The target is an IS110 family transposase from an unclassified Clostridium.

Target sequence: MKGEGQLMIYVGIDVASTKHDCFIVNSEGEVIEEVFTIANNKAGFEKLLSKIPKVNKSKIKIGLESTGHYSNNIRNYLYEKGFNLVVLNPLSTNLYRKAQTLRKTKTDKIDAKMIAKILHTEDHKPYTNIIPYKRD

Starting nanobody sequence: QVQLQESGGGLVQPGGSLRLSCAASGSISSIYSMGWYRQTPGNQRELVATITDSGRTIYADSLKGRFTISRENAENTVYLQMNSLKPEDTAIYYCKYRPSPFSPSGSAYWGQGTQVTVSS

The predicted pose of the binder on its target:
Amino acid sequence: MKGEGQLMIYVGIDVASTKHDCFIVNSEGEVIEEVFTIANNKAGFEKLLSKIPKVNKSKIKIGLESTGHYSNNIRNYLYEKGFNLVVLNPLSTNLYRKAQTLRKTKTDKIDAKMIAKILHTEDHKPYTNIIPYKRD
Amino acid sequence: QVQLQESGGGLVQPGGSLRLSCAASGSISSIYSMGWYRQTPGNQRELVATITDSGRTIYADSLKGRFTISRENAENTVYLQMNSLKPEDTAIYYCKYRPSPFSPSGSAYWGQGTQVTVSS
Repeated sequence: MKGEGQLMIYVGIDVASTKHDCFIVNSEGEVIEEVFTIANNKAGFEKLLSKIPKVNKSKIKIGLESTGHYSNNIRNYLYEKGFNLVVLNPLSTNLYRKAQTLRKTKTDKIDAKMIAKILHTEDHKPYTNIIPYKRD
Repeated sequence: QVQLQESGGGLVQPGGSLRLSCAASGSISSIYSMGWYRQTPGNQRELVATITDSGRTIYADSLKGRFTISRENAENTVYLQMNSLKPEDTAIYYCKYRPSPFSPSGSAYWGQGTQVTVSS
């Protein structure tokens, strides 16, 4: 992608024992790939790679929760392929989710879409937190 | 039933300036982002600039410092100030409107495009 450079790609991965759900969004907030599932094996990991846009890896951030050893295979595979991985602390992601939504939800489960949203939000936080003085 | 009205394109000499505008009208329930893409013959549309409802902006690297996007919320209008124009900026510039975040690319609305030609 030569157009160039400002559009980041965010991949959220919801890790499970036998399979993973994935979601891909760009920095403009456009969904590149709606939720899809891969097996927890090399063929599944190659399916994931086939869906990630062919851009410089510095423009790709891949996020997953720290879920014990279930994430080891996919983390090792993606790391060896040179991707920029962000391993999210489940406590931090749960607090983030609650801070970002006031809607009642069925569960506190963090899914692939939410992980991708967290990556997107963290990259696009305001550079200043100064509260403007209000006169009128 | 959304309409995007683009204006401000035209012919300009290198080093000159143009200001593009795009007004959204019709069944507008929300606006997440508005922005500009451009396209030359035989190439894909490429991002120029986009601005979100919170005021966050994204610019193509090659245009940083020369172009400024801004938004008039009361009129659902986005502007692109283009300064120091170069022949390579010649393209059709398309307005893009997205009503919500994290939606498919096919759900965006596009203007008809306005030609910008930079020629000595």

Every structure and binding outcome described here was computed rather than measured.

## Variant 1: Y59F/S105G

In the Y59F/S105G variant, predicted recognition of the target was about equal to that of the starting design, which remained the incumbent. In the binder's CDR2, position 59 gave up a marginal contact with target Q6. In CDR3, glycine only grazed target E30, where serine had packed. Neither side-chain hydroxyl seemed essential.

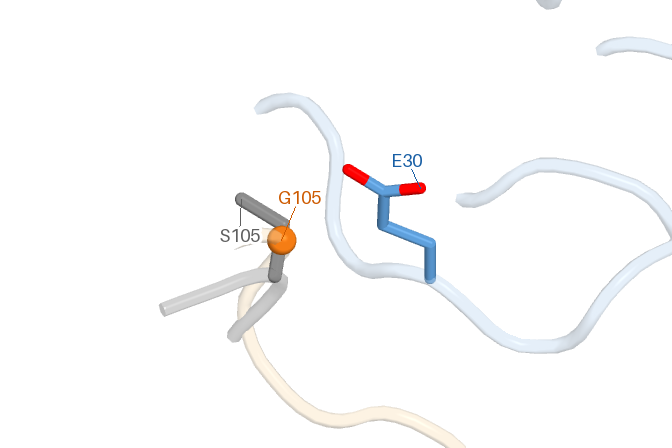
S105G is shown near target E30, with the old side chain gray, the new residue orange and the target blue. Here and below, any dashes link polar atoms that lie close in one sampled model; the text follows the consensus of the predictions, so the two can differ.

## Variant 2: S103T/S105P

Basically, S103T/S105P pushed predicted binding upward, and this variant became the incumbent. Binder T103 kept the backbone hydrogen bond to target V31 and added one to G29, while P105 still rested against target E30. The pose shifted, pairing the backbones of binder Y59 and target G5. Threonine and proline restrict a backbone more than serine does, so together they may have steadied CDR3.

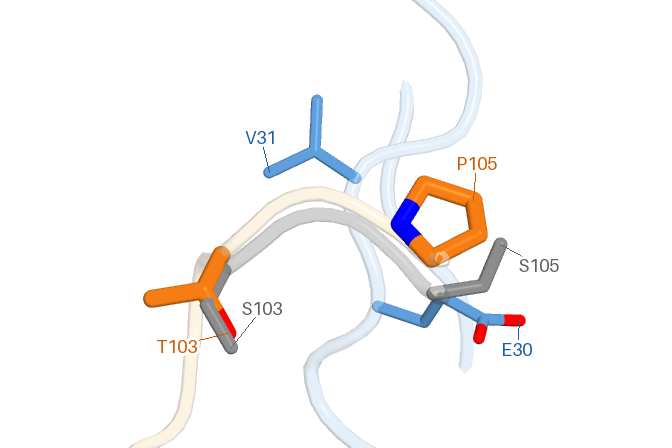
S103T/S105P is shown beside target E30 and V31.

## Variant 3: R56I/Y59D/R98W/P105S

R56I/Y59D/R98W/P105S was evaluated next, and the result was predicted to be a far looser binder than the incumbent. It could not be placed reliably, so its contacts were unknown. In the incumbent, R98 formed a salt bridge with target E30, and Y59 lay against target E4. Removing a positive charge near one glutamate and adding a negative charge near another plausibly contributed.

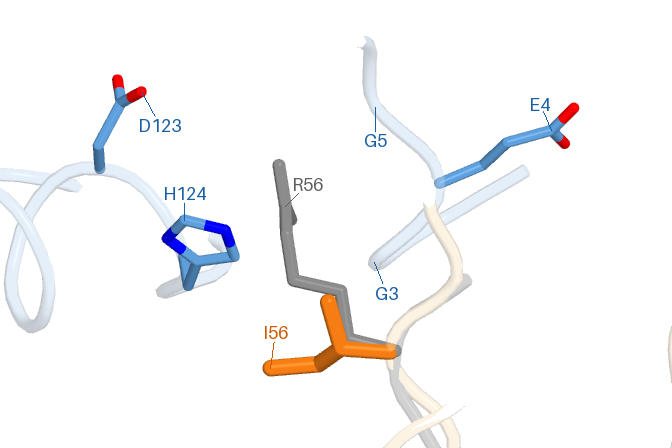
R56I is laid onto the incumbent's pose near target G3, E4, G5 and H124.

## Variant 4: T52L/P105R

Compared with the incumbent, the binder carrying T52L/P105R showed a gain in predicted affinity and replaced it. Binder T52 had lacked a steady partner, whereas the longer, nonpolar leucine reached target H124. Binder R105 formed salt bridges with target E4 and E30. Either change could explain the gain. The pose moved again: binder S54 bonded to the backbone of target H124, and binder Y59 lost its bond to target G5.

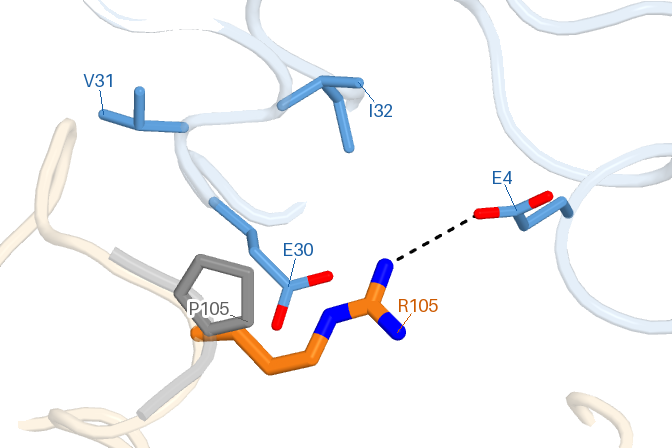
P105R is shown with target E4, E30, V31 and I32.

## Variant 5: S54D/R56Y/I58H/R98K

In the S54D/R56Y/I58H/R98K variant, modelled recognition was far poorer than in the incumbent, and no trustworthy pose emerged. The replaced residues had all been engaged: S54 and R56 with the target backbone at H124 and K125, I58 with target L7 and S27, and R98 with target E30. No single substitution could be blamed.

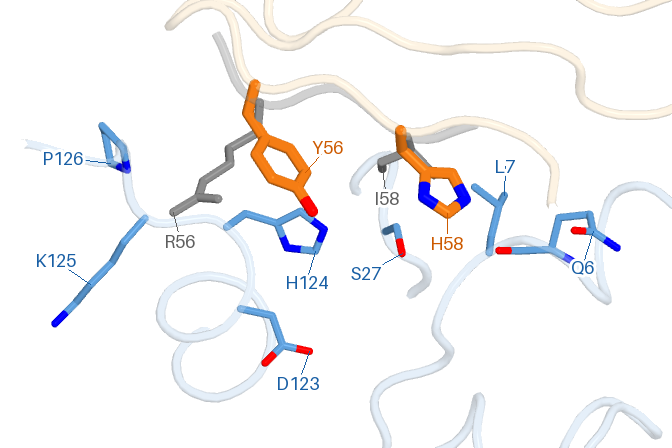
R56Y/I58H is laid onto the incumbent's pose near target L7, S27, H124 and K125.

## Variant 6: R56Y/S100E/R105P/G106E

R56Y/S100E/R105P/G106E pushed computed binding upward, and all four substitutions were carried forward. Binder R56 had contacted target H124 and K125. Tyrosine kept H124 but also lay along target G3, E4 and G5, hydrogen bonding to the E4 backbone, and neighbouring binder T57 gained backbone bonds to both glycines. Glycines leave the main chain exposed, which may suit a flat ring.

Restoring binder P105 sacrificed two salt bridges, and the new E100 and E106 found no steady partners. Tyrosine was thus the likeliest contributor, although it was not isolated and had not rescued variant 5.

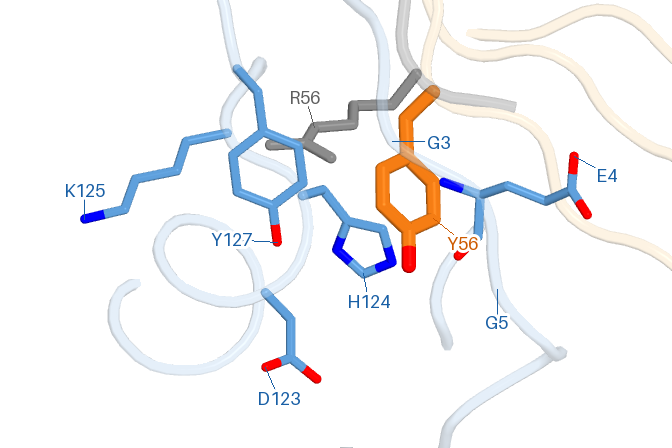
R56Y is shown with target G3, E4, G5, H124 and K125.

## Variant 7: T50H/T57R

When T50H/T57R was evaluated, it was predicted to bind about as tightly as the incumbent, which stayed. Binder H50 still touched target E28 but lacked threonine's hydrogen bond. Binder R57 kept its backbone bonds and added a salt bridge to target E4. The gain and loss may have cancelled, or both may have mattered little.

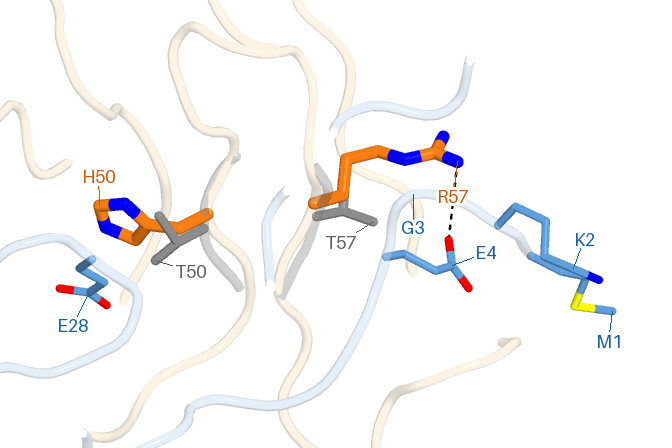
T50H/T57R is shown with target G3, E4 and E28.

## Variant 8: L52N/G55W/F102W/T103N

Relative to the incumbent, the binder carrying L52N/G55W/F102W/T103N showed a large loss of predicted affinity. Binder N52 scarcely reached target H124, and N103 lost the backbone bond to target G29. Hydrogen bonds from binder Y32 and T50 to target H120 and E28 also disappeared. The tryptophans offered little in return: W55 had no steady partner, and W102 occupied much the same site as phenylalanine, against target V25, K117 and H120.

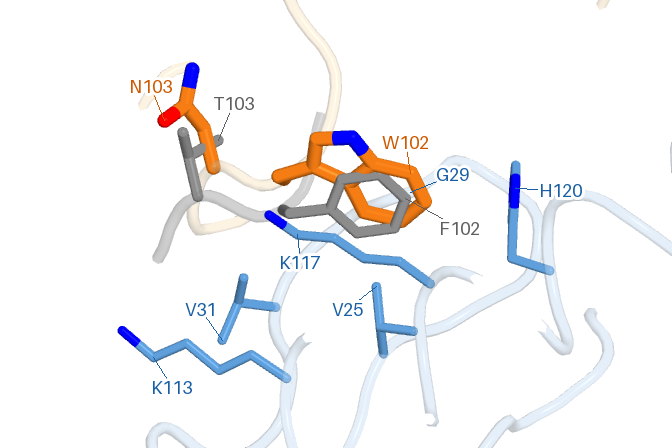
F102W/T103N is shown with target V25, G29, V31, K117 and H120.

## Variant 9: Y56R/R98L

In the Y56R/R98L variant, predicted recognition fell far below the incumbent's. Binder R56 left the target's G3 to G5 stretch for hydrogen bonds with target D123, K125 and Y127. Binder L98 touched target G29 but could not replace the salt bridge to E30. The new hydrogen bonds evidently did not compensate for what was lost.

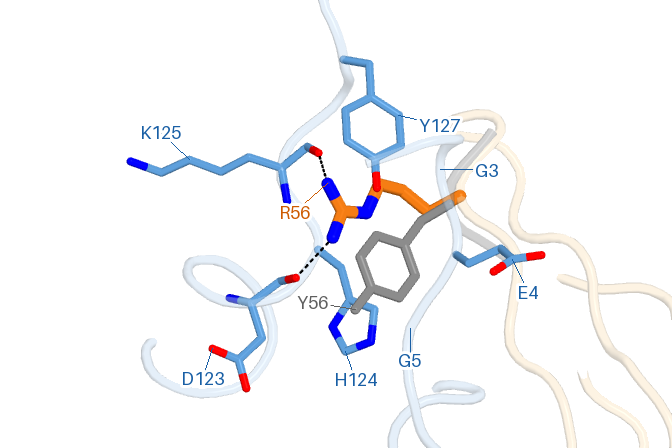
Y56R is shown with target G3 to G5, D123 to K125, and Y127.

## Variant 10: L52H/Y59D

L52H/Y59D pushed expected binding downward from the incumbent's level. Binder H52 abandoned target H124, while D59 lost both the packing against target E4 and the backbone bond to G5, perhaps because the two acids repelled each other. Binder T50 also disengaged from target E28, so the disruption extended beyond the substituted positions.

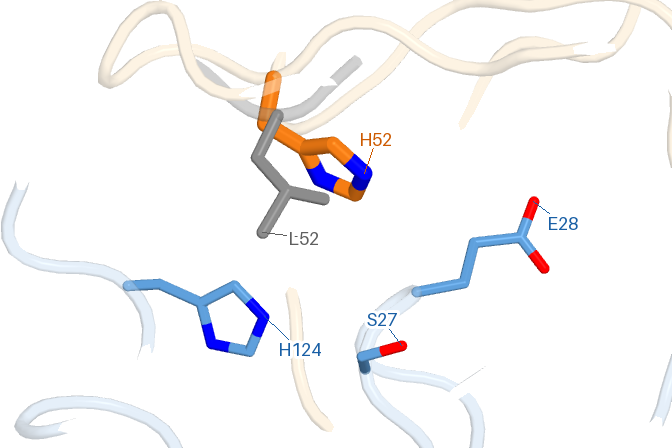
L52H is shown with target S27, E28 and H124.

## Variant 11: T57N/R98H

Evaluating T57N/R98H gave a binder predicted to be looser than the incumbent. Binder N57 preserved the backbone bonds to target G3 and G5, as arginine had. Binder H98, however, met target E30 with a hydrogen bond in place of a salt bridge. Since histidine is mostly neutral, the missing charge was the more plausible cause.

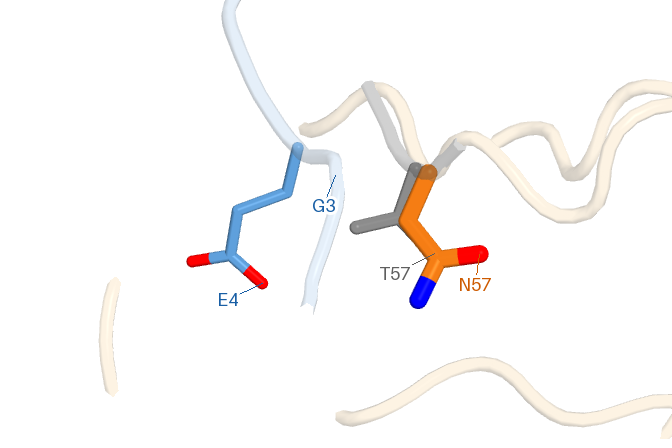
T57N is shown beside target G3 and E4.

## Variant 12: S54G/Y56R/Y59W/P101I

Against the incumbent, the binder carrying S54G/Y56R/Y59W/P101I showed a loss of computed affinity. Binder R56 reached target G3, H124 and K125 but no longer covered E4 and G5, and binder L52 came away from target H124. Binder W59 kept tyrosine's contacts, and positions 54 and 101 had been peripheral, which pointed tentatively to position 56.

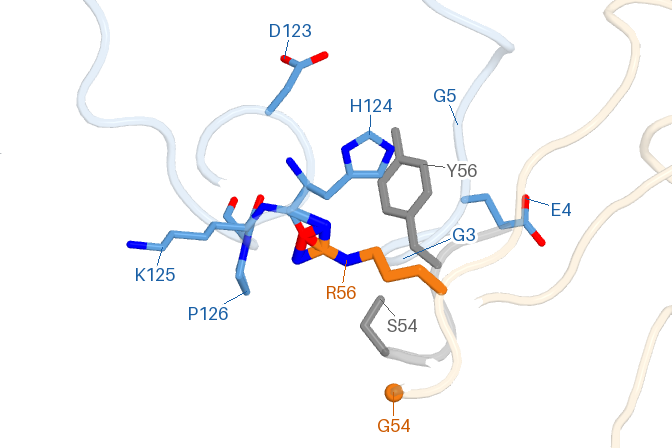
S54G/Y56R is shown with target G3 to G5 and D123 to P126.

## Variant 13: L52R/Y56R

In the L52R/Y56R variant, modelled recognition was much poorer than in the incumbent. Binder R52 left target H124 and merely brushed S27 and H120, while binder R56 retained only target H124. Binder T50 and Y59 lost their hydrogen bonds as well. Despite the acidic residues in this target site, neither arginine found a salt bridge to offset the lost packing.

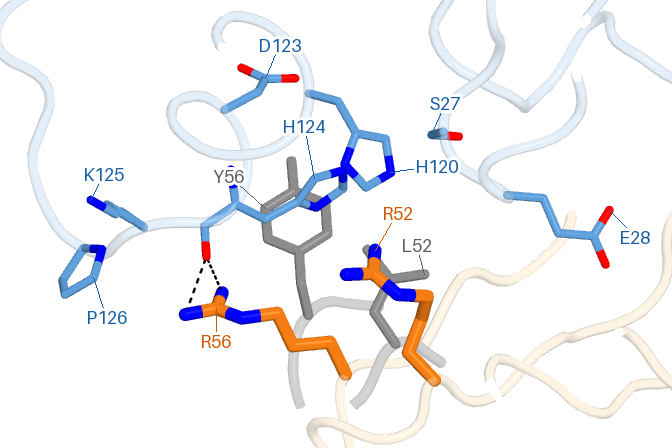
L52R/Y56R is shown with target S27, E28, H120 and H124.

## Variant 14: Y56H/P105N

Y56H/P105N pushed predicted binding below the incumbent's. Binder N105 still packed against target E30, but H56 held only target H124, and the backbone bonds from binder T57 and Y59 to the target's G3 to G5 stretch vanished. The smaller ring may have been unable to hold that segment in place, although losing proline's rigidity could also have mattered.

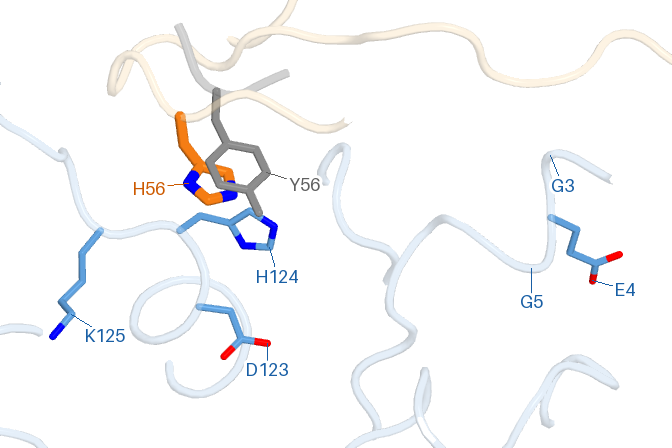
Y56H is shown with target G3, E4, G5 and H124.

## Variant 15: Y56P/R98F

Y56P/R98F, once evaluated, was predicted to bind far more loosely than the incumbent. Binder P56 touched only target H124, and F98 lay against target E28, G29 and E30 with no charge to offer the glutamates. Binder T57 and T103 lost backbone bonds to target G3 and G29, respectively, suggesting that both loops had loosened.

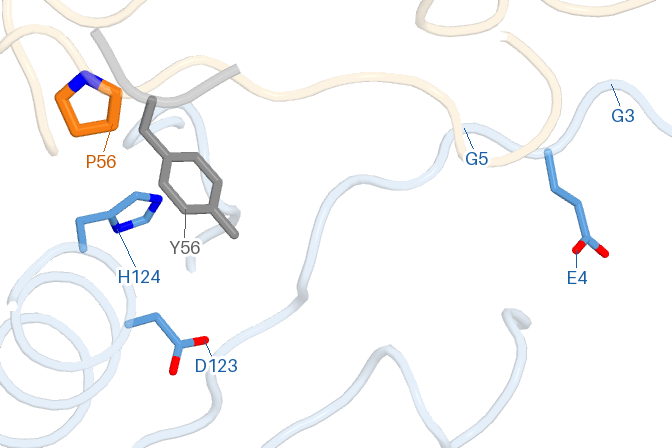
Y56P is shown with target G3 to G5, D123 and H124.

## Variant 16: Y59R/R98N/T103N/P105K

Compared with the incumbent, the binder carrying Y59R/R98N/T103N/P105K lost predicted affinity. Binder R59 kept its backbone bond and gained a salt bridge to target E4, but the changes in CDR3 probably outweighed this. There, N98 traded the salt bridge with target E30 for a bond to the E28 backbone, N103 lost its backbone pairing, and K105 had no steady partner.

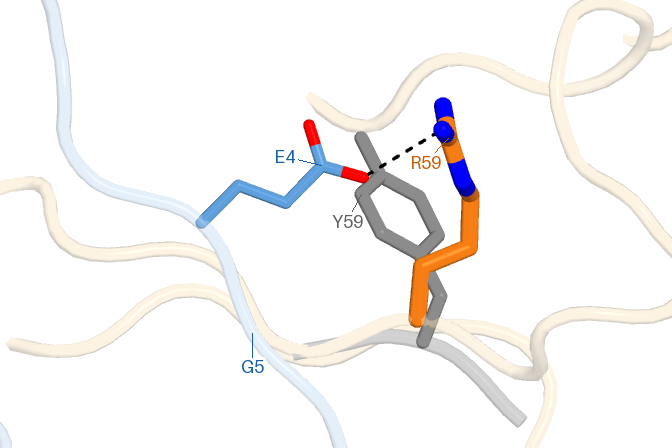
Y59R is shown beside target E4 and G5.

## The final design

Variant 6 was the best overall, with predicted binding far better than the starting design's. It carried T52L/R56Y/S100E/S103T/S105P/G106E, and its interface was modelled with confidence.

Final sequence: QVQLQESGGGLVQPGGSLRLSCAASGSISSIYSMGWYRQTPGNQRELVATILDSGYTIYADSLKGRFTISRENAENTVYLQMNSLKPEDTAIYYCKYRPEPFTPPESAYWGQGTQVTVSS

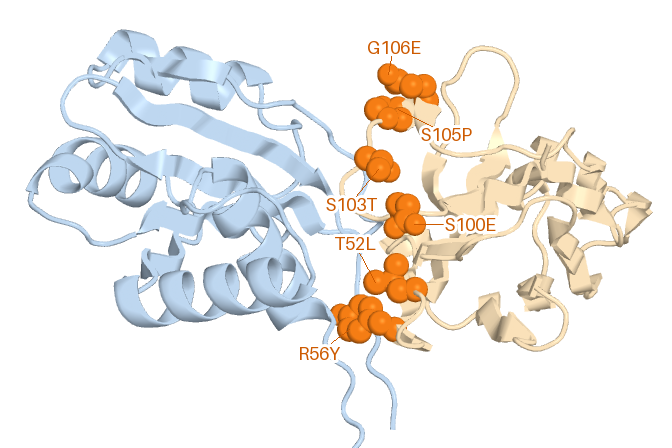
The final complex is shown with the target pale blue, the binder pale orange and the side chains that differ from the start as orange spheres.

The predictions favored a binder that grips two stretches of target backbone. In CDR2, this meant tyrosine at 56 along target G3 to G5, nonpolar L52 against target H124, and backbone bonds from positions 57 and 59, which several side chains could support. In CDR3, it meant T103 paired with target G29 and V31, and aromatic F102 against target V25, K117 and H120. Binder K96 and R98 supplied positive charge to the target's E28 and E30 patch, with hydrogen bonds to E28 from binder Y37 and T50. Position 105 was more permissive, as both proline and arginine appeared in improved designs.

The predictions disfavored replacing binder R98 or Y56, exchanging L52 for a polar or charged residue, and placing aspartate at 59 or asparagine at 103. These substitutions always came with others, so each warning rests on a recurring pattern rather than an isolated test.